The surface that the binder covers is made of several strands, the edge of a helix and a nearby loop. It belongs to the lasso peptide biosynthesis B2 protein from Solirubrobacterales, and the binder is a nanobody of 117 residues, numbered sequentially along its chain. All structures and binding outcomes here are computed, not measured.

The target sequence is: MRRRPEIADARAAWWTWRAVRDVRAQLRAGAVRDVRVPAPPAVPERAGRAVRLILRRESPSCFERSLVLQRWLAAQGQPVDLIVGTEGGARGNFTAHAWLDGESQPDGHRYVEMLRLAP

The starting nanobody is: QVQLQESGGGLVEAGGSLRLSCLGSGLDSNLLAMGWFRQAPGKEREFVASIDVDTGSTNYADSVKGRFTISRDNAKNTVYLQMSSLKPEDTAVYYCAGLFADMFLVWGQGTQVTVSS

Predicted structure:
């Protein structure tokens, strides 16, 4: 006897897998400001566990991950801005990073916001 | 090839004003923002200001808020930094930067700003 995944979780997982690939293709085609993340299914908030699992497994770039997750959260009534910024010079290495407003910063990194993208 | 070229640096007395310009060439649709950074002698390069190339929204380092203004001429691919109420601690090489969607920064060559007391 096998346990089936919840239909909501399966729908969210499938959507996430497609969304990462769709966003990636659009970015490769130069549609940066016009990237349109496909609408997620109407499923309960707990299905966000499946979204996060697929994001972890698909290893998207930080920008791709943030776009997909931002779209999911907006559909759940939790809109947050996507922030892009850079390390503030303390390490001598200037890398840019993308994240969602309210997310914890990685240990030892102090990013300075350069721009913000609304959902 | 993306290239950024700064101009407008120089020597100015404390309390004075100076306007920096950054001309961009080879810019494409992956550009998200442009900004200014600075590096004083013996210090690390630090963020000064940025502007979103689509919305025009700006961000500033706390040390320059109310004194510096970043702006962009969309038709000319040029970004400006208007610096007012300059202090000796603003002395640095100022760098223009372009931020692209692949989380890549392109830098200009820098322009020296020296504020004398």
């Amino acid at each position: 006897m096998r346990r089936r995944p919840e239909i909501a979780d399966a729908r969210a997982a499938w959507w996430t897998w497609r969304a990462v690939r769709d966003v990636r293709a659009q970015l490769r085609a130069g549609a940066v400001r016009d990237v349109r993340v496909p609408a997620p299914p109407a499923v309960p908030e707990r299905a966000g566990r499946a979204v996060r699992l697929i994001l972890r497994r698909e290893s998207p770039s930080c920008f791709e991950r943030s776009l997909v997750l931002q779209r999911w959260l907006a559909a759940q009534g939790q809109p947050v801005d996507l922030i892009v910024g850079t390390e503030g010079g303390a390490r001598g290495n200037f890398t840019a990073h993308a994240w969602l407003d309210g997310e914890s910063q990685p240990d030892g990194h102090r990013y300075v916001e350069m721009l913000r993208l609304a959902p | 090839q993306v290239q950024l070229q700064e101009s407008g640096g120089g020597l100015v007395e404390a309390g004075g004003s100076l306007r920096l310009s950054c001309l961009g060439s080879g810019l494409d649709s992956n550009l998200l923002a442009m900004g200014w950074f600075r590096q004083a002698p013996g210090k690390e390069r630090e963020f000064v200001a940025s502007i979103d190339v689509d919305t025009g929204s700006t961000n500033y380092a706390d040390s320059v808020k109310g004194r510096f203004t970043i702006s962009r001429d969309n038709a000319k691919n040029t970004v400006y930094l208007q610096m007012s109420s300059l202090k000796p601690e603003d002395t640095a090489v100022y760098y223009c930067a372009g931020l692209f969607a692949d989380m890549f920064l392109v830098w200009g060559q820098g322009t020296q700003v020296t504020v004398s007391s």

At the outset, CDR1 and CDR2 meet the target loop around Val32 and Arg33, and CDR2 also follows the target strand from Glu113 to Leu115. From CDR3, Leu99, Ala101 and Met103 reach a largely nonpolar patch that includes target Phe63 and Val84. Framework aromatics cover target Phe94 and Val112. Each step edits the current lead and is compared with it.

The first step, Asp54Arg in CDR2, gives a predicted gain. Aspartate forms a salt bridge with target Arg33, whereas arginine lies along that residue and hydrogen-bonds to its backbone. Binder Leu32 also reaches target Phe63. The longer side chain may find a fit that outweighs charge pairing, and this design becomes the current lead.

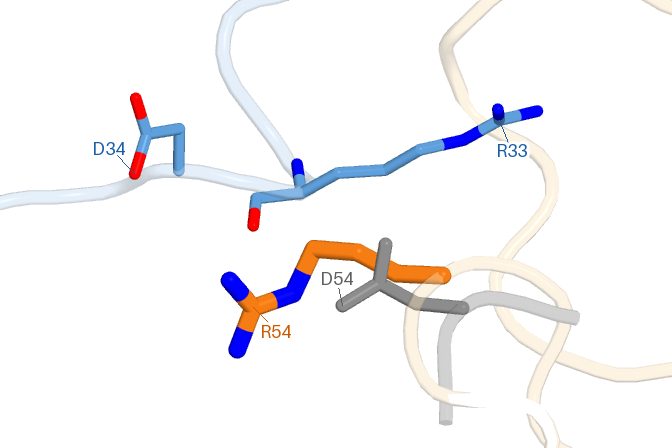
Asp54Arg beside target Arg33 and Asp34, with the old side chain in gray, the new one in orange and target residues in blue. Dashes in these pictures mark polar contacts in a single prediction; the description keeps to bonds found in a majority of the models.

Leu99Lys in CDR3 is predicted to destabilize the complex severely. Leucine rests against target Val84 and Met114, but with lysine the nanobody can no longer be placed reliably. Burying a charge between these nonpolar side chains is the likely cost.

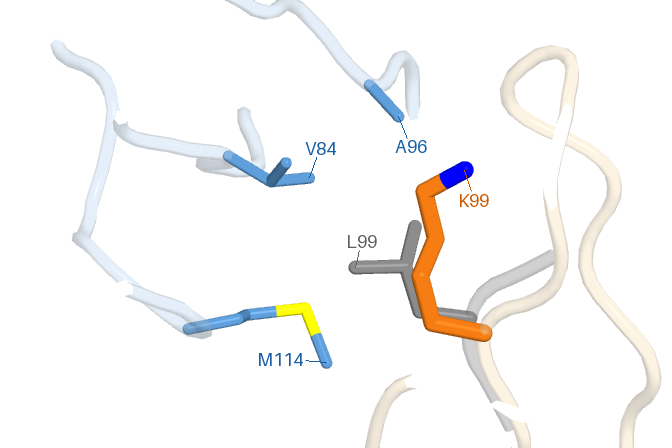
Leu99Lys with target Val84, Ala96 and Met114.

With Asp52Asn/Val53Leu/Asn59Asp, all in CDR2, computed binding goes down sharply. Positions 52 and 53 keep their contacts with target Leu115 and Arg33, respectively. Position 59 trades a hydrogen bond to the backbone of target Glu113 for a negative charge near that acid. Repulsion is plausible, though the three edits cannot be separated.

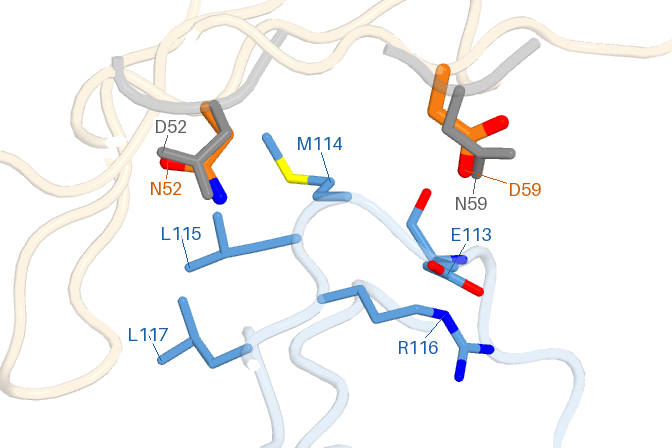
Asp52Asn and Asn59Asp along the target stretch from Glu113 to Leu117.

Asn59Trp/Ala101Gly/Leu105Ile leaves predicted binding about the same. Tryptophan spreads over target Glu113 to Arg116 and hydrogen-bonds to Glu113. In CDR3, glycine loses alanine's contact with target Phe63 and only brushes Val32, while isoleucine gives up most of leucine's hold on target Thr86, Phe94 and Met114. Gains and losses may cancel, and the edits are not kept.

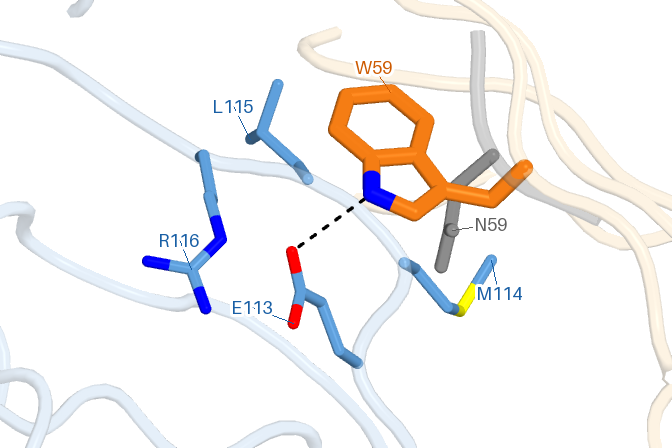
Asn59Trp with target Glu113, Met114, Leu115 and Arg116.

Asn30Leu in CDR1 also makes no appreciable difference to computed binding. Both side chains merely graze target Leu27, Gly30 and Val32, so the added hydrophobicity probably has little to bury itself against.

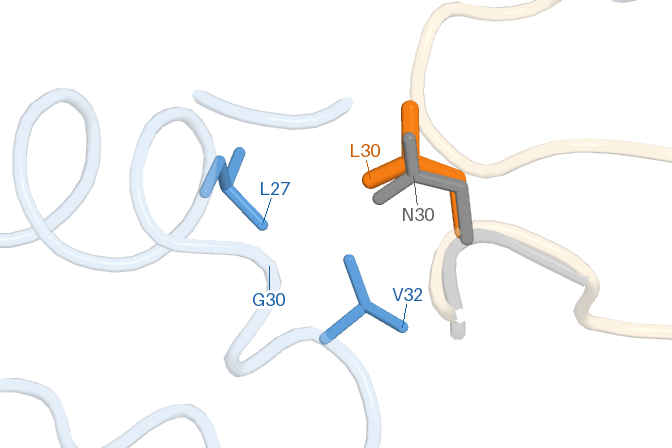
Asn30Leu near target Leu27, Gly30 and Val32.

Leu105Gln produces a poorer predicted binder. Glutamine hydrogen-bonds to the backbone of target Phe94 and touches Phe94 and Ala96, but loses leucine's contacts with target Thr86 and Met114. The new bond apparently does not repay the cost of a long, flexible polar side chain here.

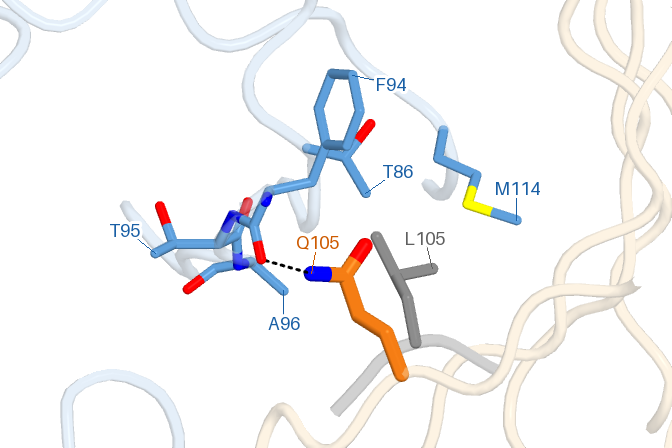
Leu105Gln among target Thr86, Phe94, Thr95, Ala96 and Met114.

Ser50Asn in CDR2 brings a large predicted loss. Like serine, asparagine touches target Met114 and bonds to its backbone, and it adds a bond to the backbone of target Glu113. However, binder Ser29 and Asn59 lose their hydrogen bonds to the target, and binder Leu32 leaves target Phe63. The larger side chain may push the nanobody out of position.

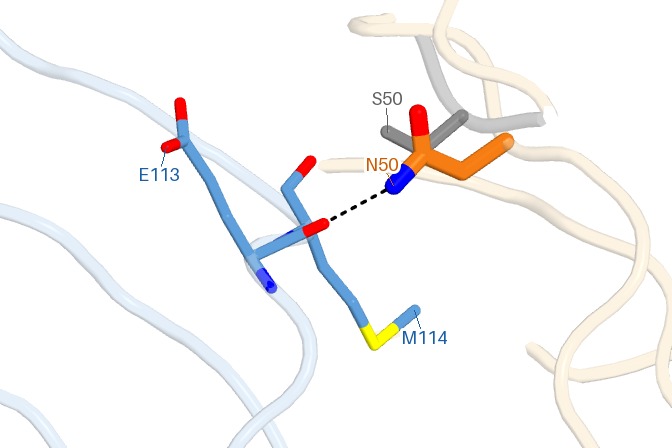
Ser50Asn against target Glu113 and Met114.

Ala101Asn is predicted to diminish binding. Asparagine keeps alanine's contacts with target Val32 and Phe63 and reaches Leu27, placing an amide in nonpolar surroundings that probably suit a methyl group better. Binder Asp52 and Arg54 gain salt bridges to the target loop, but Arg54 loses its bond to that loop's backbone and binder Leu32 again leaves target Phe63.

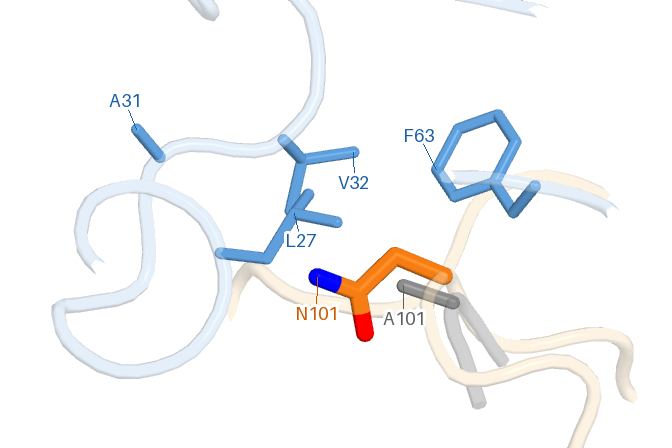
Ala101Asn with target Leu27, Ala31, Val32 and Phe63.

Leu31Val/Val53Ile/Asp102Ala, one edit in each CDR, is predicted to stabilize the complex. Position 31 still bonds through its backbone to target Arg33, position 53 still leans on that arginine, and position 102 has no lasting target contact in either form. Binder Asp28 gains a backbone hydrogen bond to target Arg33, while binder Leu105 loses target Thr86. These small shifts do not identify a responsible edit, and all three are carried forward.

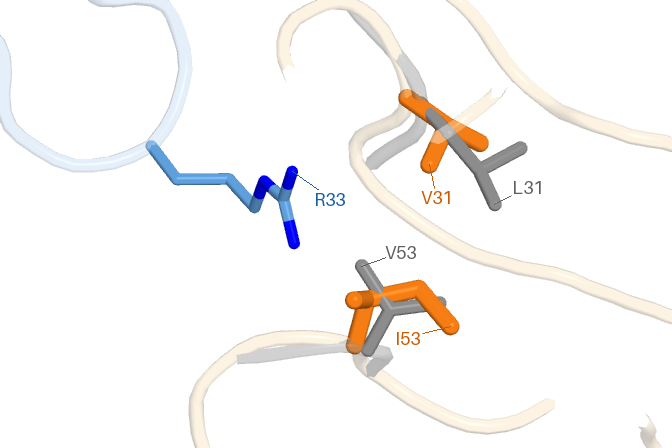
Leu31Val and Val53Ile around target Arg33.

Computed binding goes up with Asn30Gly. Asparagine only skims target Gly30 and Val32, glycine skims Val32 alone, and the new bond from binder Asp28 disappears. The contacts do not explain the gain, although glycine may let CDR1 adopt a more comfortable backbone shape. The edit joins the current lead.

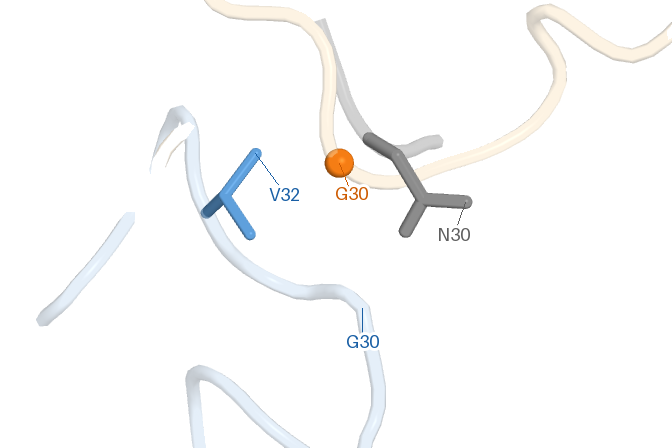
Asn30Gly near target Gly30 and Val32.

Gly30Asn/Val31Tyr/Arg54Phe yields a much poorer predicted binder. Asparagine restores the glancing contacts of position 30 and undoes the previous step. Tyrosine lacks valine's backbone bond to target Arg33, and phenylalanine touches Arg33 without the hydrogen bond that binder Arg54 makes. A looser grip on the target loop is a reasonable inference, but no single edit can be blamed.

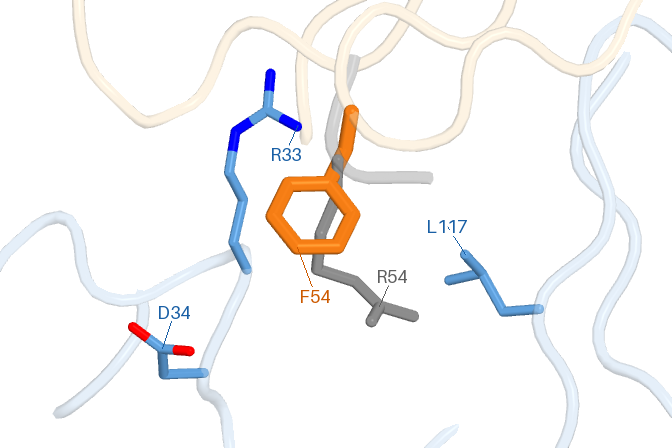
Arg54Phe with target Arg33, Asp34 and Leu117.

Leu99Thr is predicted to diminish binding greatly. The shorter, more polar threonine keeps leucine's contact with target Met114 but no longer reaches target Val84, which binder Leu32 now touches. Together with the lysine result, this suggests that the site needs a nonpolar side chain long enough to span both residues.

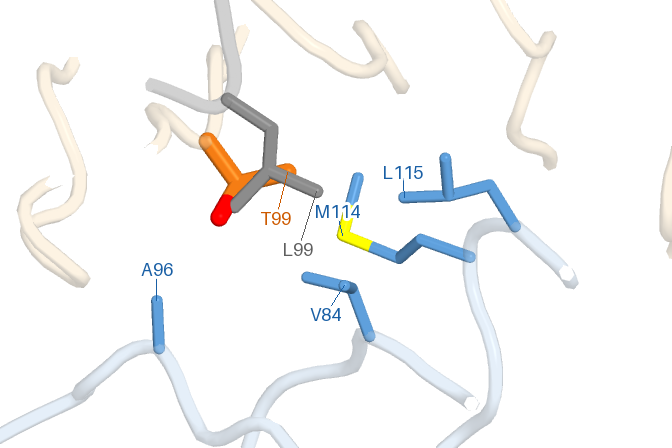
Leu99Thr with target Val84, Ala96, Met114 and Leu115.

The reversion Arg54Asp causes a steep predicted loss. Salt bridges to target Arg33 return from both binder Asp54 and Asp52, but the bond from position 54 to the Arg33 backbone is gone. Binder Val31 loses its own bond to Arg33, though binder Leu32 gains one while leaving target Phe63. As in the first step, the fit around the loop seems to matter more than opposite charges.

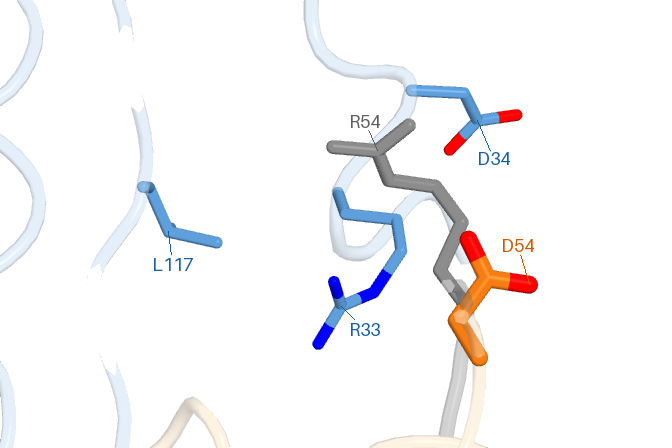
Arg54Asp with target Arg33, Asp34 and Leu117.

After Val31Met, predicted binding is essentially unchanged. Both residues bond to target Arg33 through their own backbone, which probably explains why this side-chain swap matters so little. Valine stays.

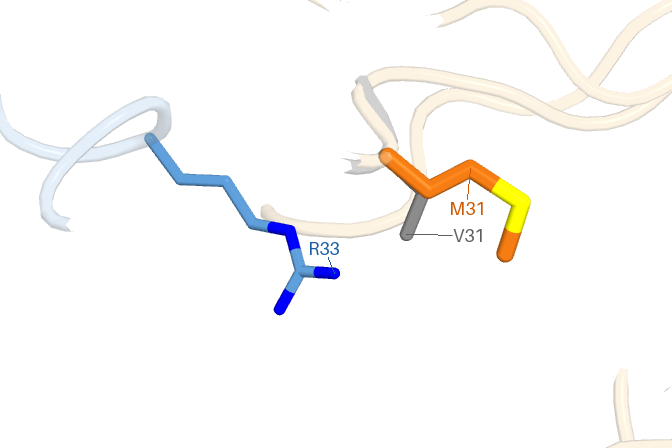
Val31Met beside target Arg33.

Leu105Thr is predicted to boost binding. In the current lead, leucine contacts target Thr86 and Met114. Threonine keeps Thr86, gives up Met114 and hydrogen-bonds to the backbone of target Phe94, while binder Met103 gains a backbone-to-backbone bond with target Ala96. The compact side chain may let CDR3 settle closer to this strand, and it is carried forward.

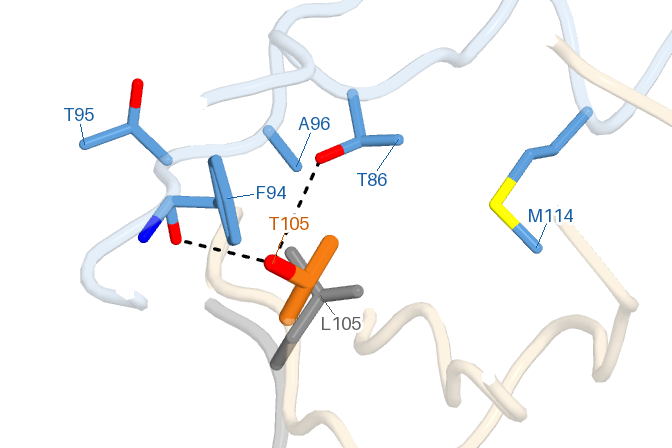
Leu105Thr among target Thr86, Phe94, Thr95, Ala96 and Met114.

Thr105Gln is predicted to destabilize the complex markedly. Glutamine retains the contact with target Thr86 and the bond to the Phe94 backbone, and also lies against Phe94. Elsewhere, binder Arg72 comes near the like charge of target Arg33. The local contacts do not account for the loss, but both glutamine variants suggest that this hydrogen bond alone is not enough.

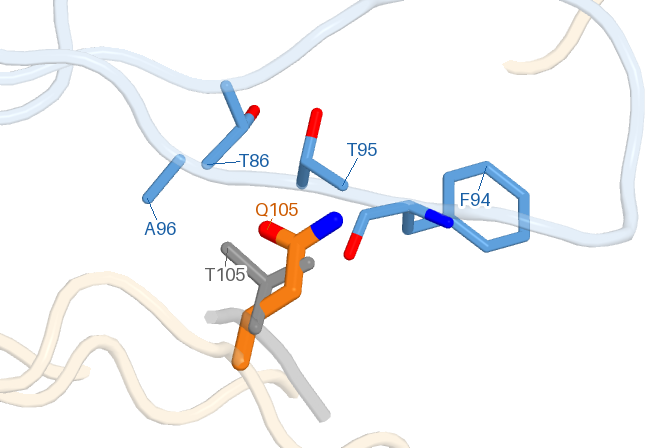
Thr105Gln with target Thr86, Phe94, Thr95 and Ala96.

Thr105Ala results in a predicted loss. Alanine bonds to target Phe94 backbone to backbone, but has no hydroxyl and loses the contact with target Thr86. A new salt bridge between binder Glu44 and target Arg110 does not compensate. Smallness alone therefore seems insufficient, and threonine remains.

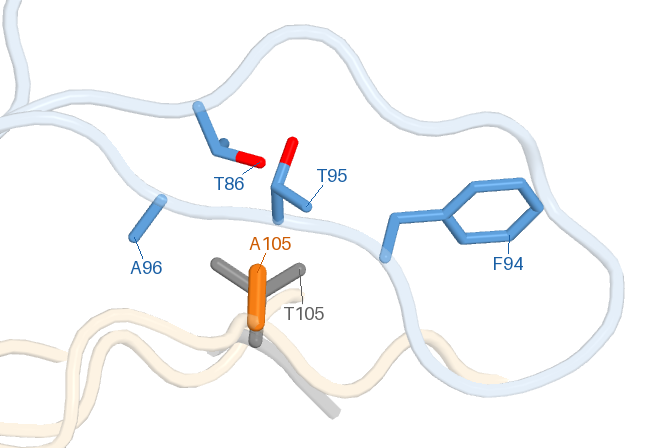
Thr105Ala with target Thr86, Phe94, Thr95 and Ala96.

The best design overall carries Asn30Gly/Leu31Val/Val53Ile/Asp54Arg/Asp102Ala/Leu105Thr. It is a far better predicted binder than the starting nanobody, and its interface is modelled with confidence.

Its sequence is: QVQLQESGGGLVEAGGSLRLSCLGSGLDSGVLAMGWFRQAPGKEREFVASIDIRTGSTNYADSVKGRFTISRDNAKNTVYLQMSSLKPEDTAVYYCAGLFAAMFTVWGQGTQVTVSS

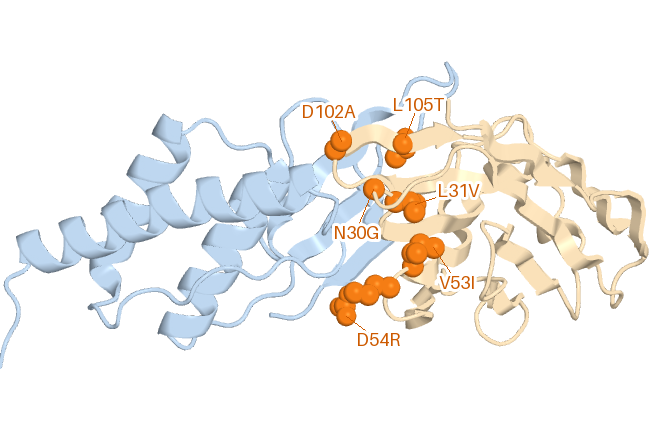
The whole final complex, with the target in pale blue, the binder in pale orange and the side chains that differ from the start as orange spheres.

For this target, the predictions favor a nonpolar center bordered by hydrogen bonds to the target backbone. In the center, binder Leu99 spans target Val84 and Met114, while binder Leu32 and a small nonpolar residue at 101 cover target Val32 and Phe63. Binder Met103 reaches from target Cys62 and Phe63 to the strand at Ala96 to Ala98, and framework Phe37, Phe47 and Trp107 cover the adjoining strands, although these four positions were not varied.

At the border, the predictions favor a small serine at binder position 50 against target Met114, a compact threonine at 105 against target Thr86 and Phe94, and arginine at 54 along target Arg33. They also favor glycine at binder position 30, and accept valine or methionine at 31. They disfavor charged or short polar residues at 99, amides at 50, 101 and 105, alanine at 105, aspartate at 54 and, less certainly, an acid at 59 beside target Glu113. An extra salt bridge or hydrogen bond is not predicted to help when it comes at the expense of the surrounding fit.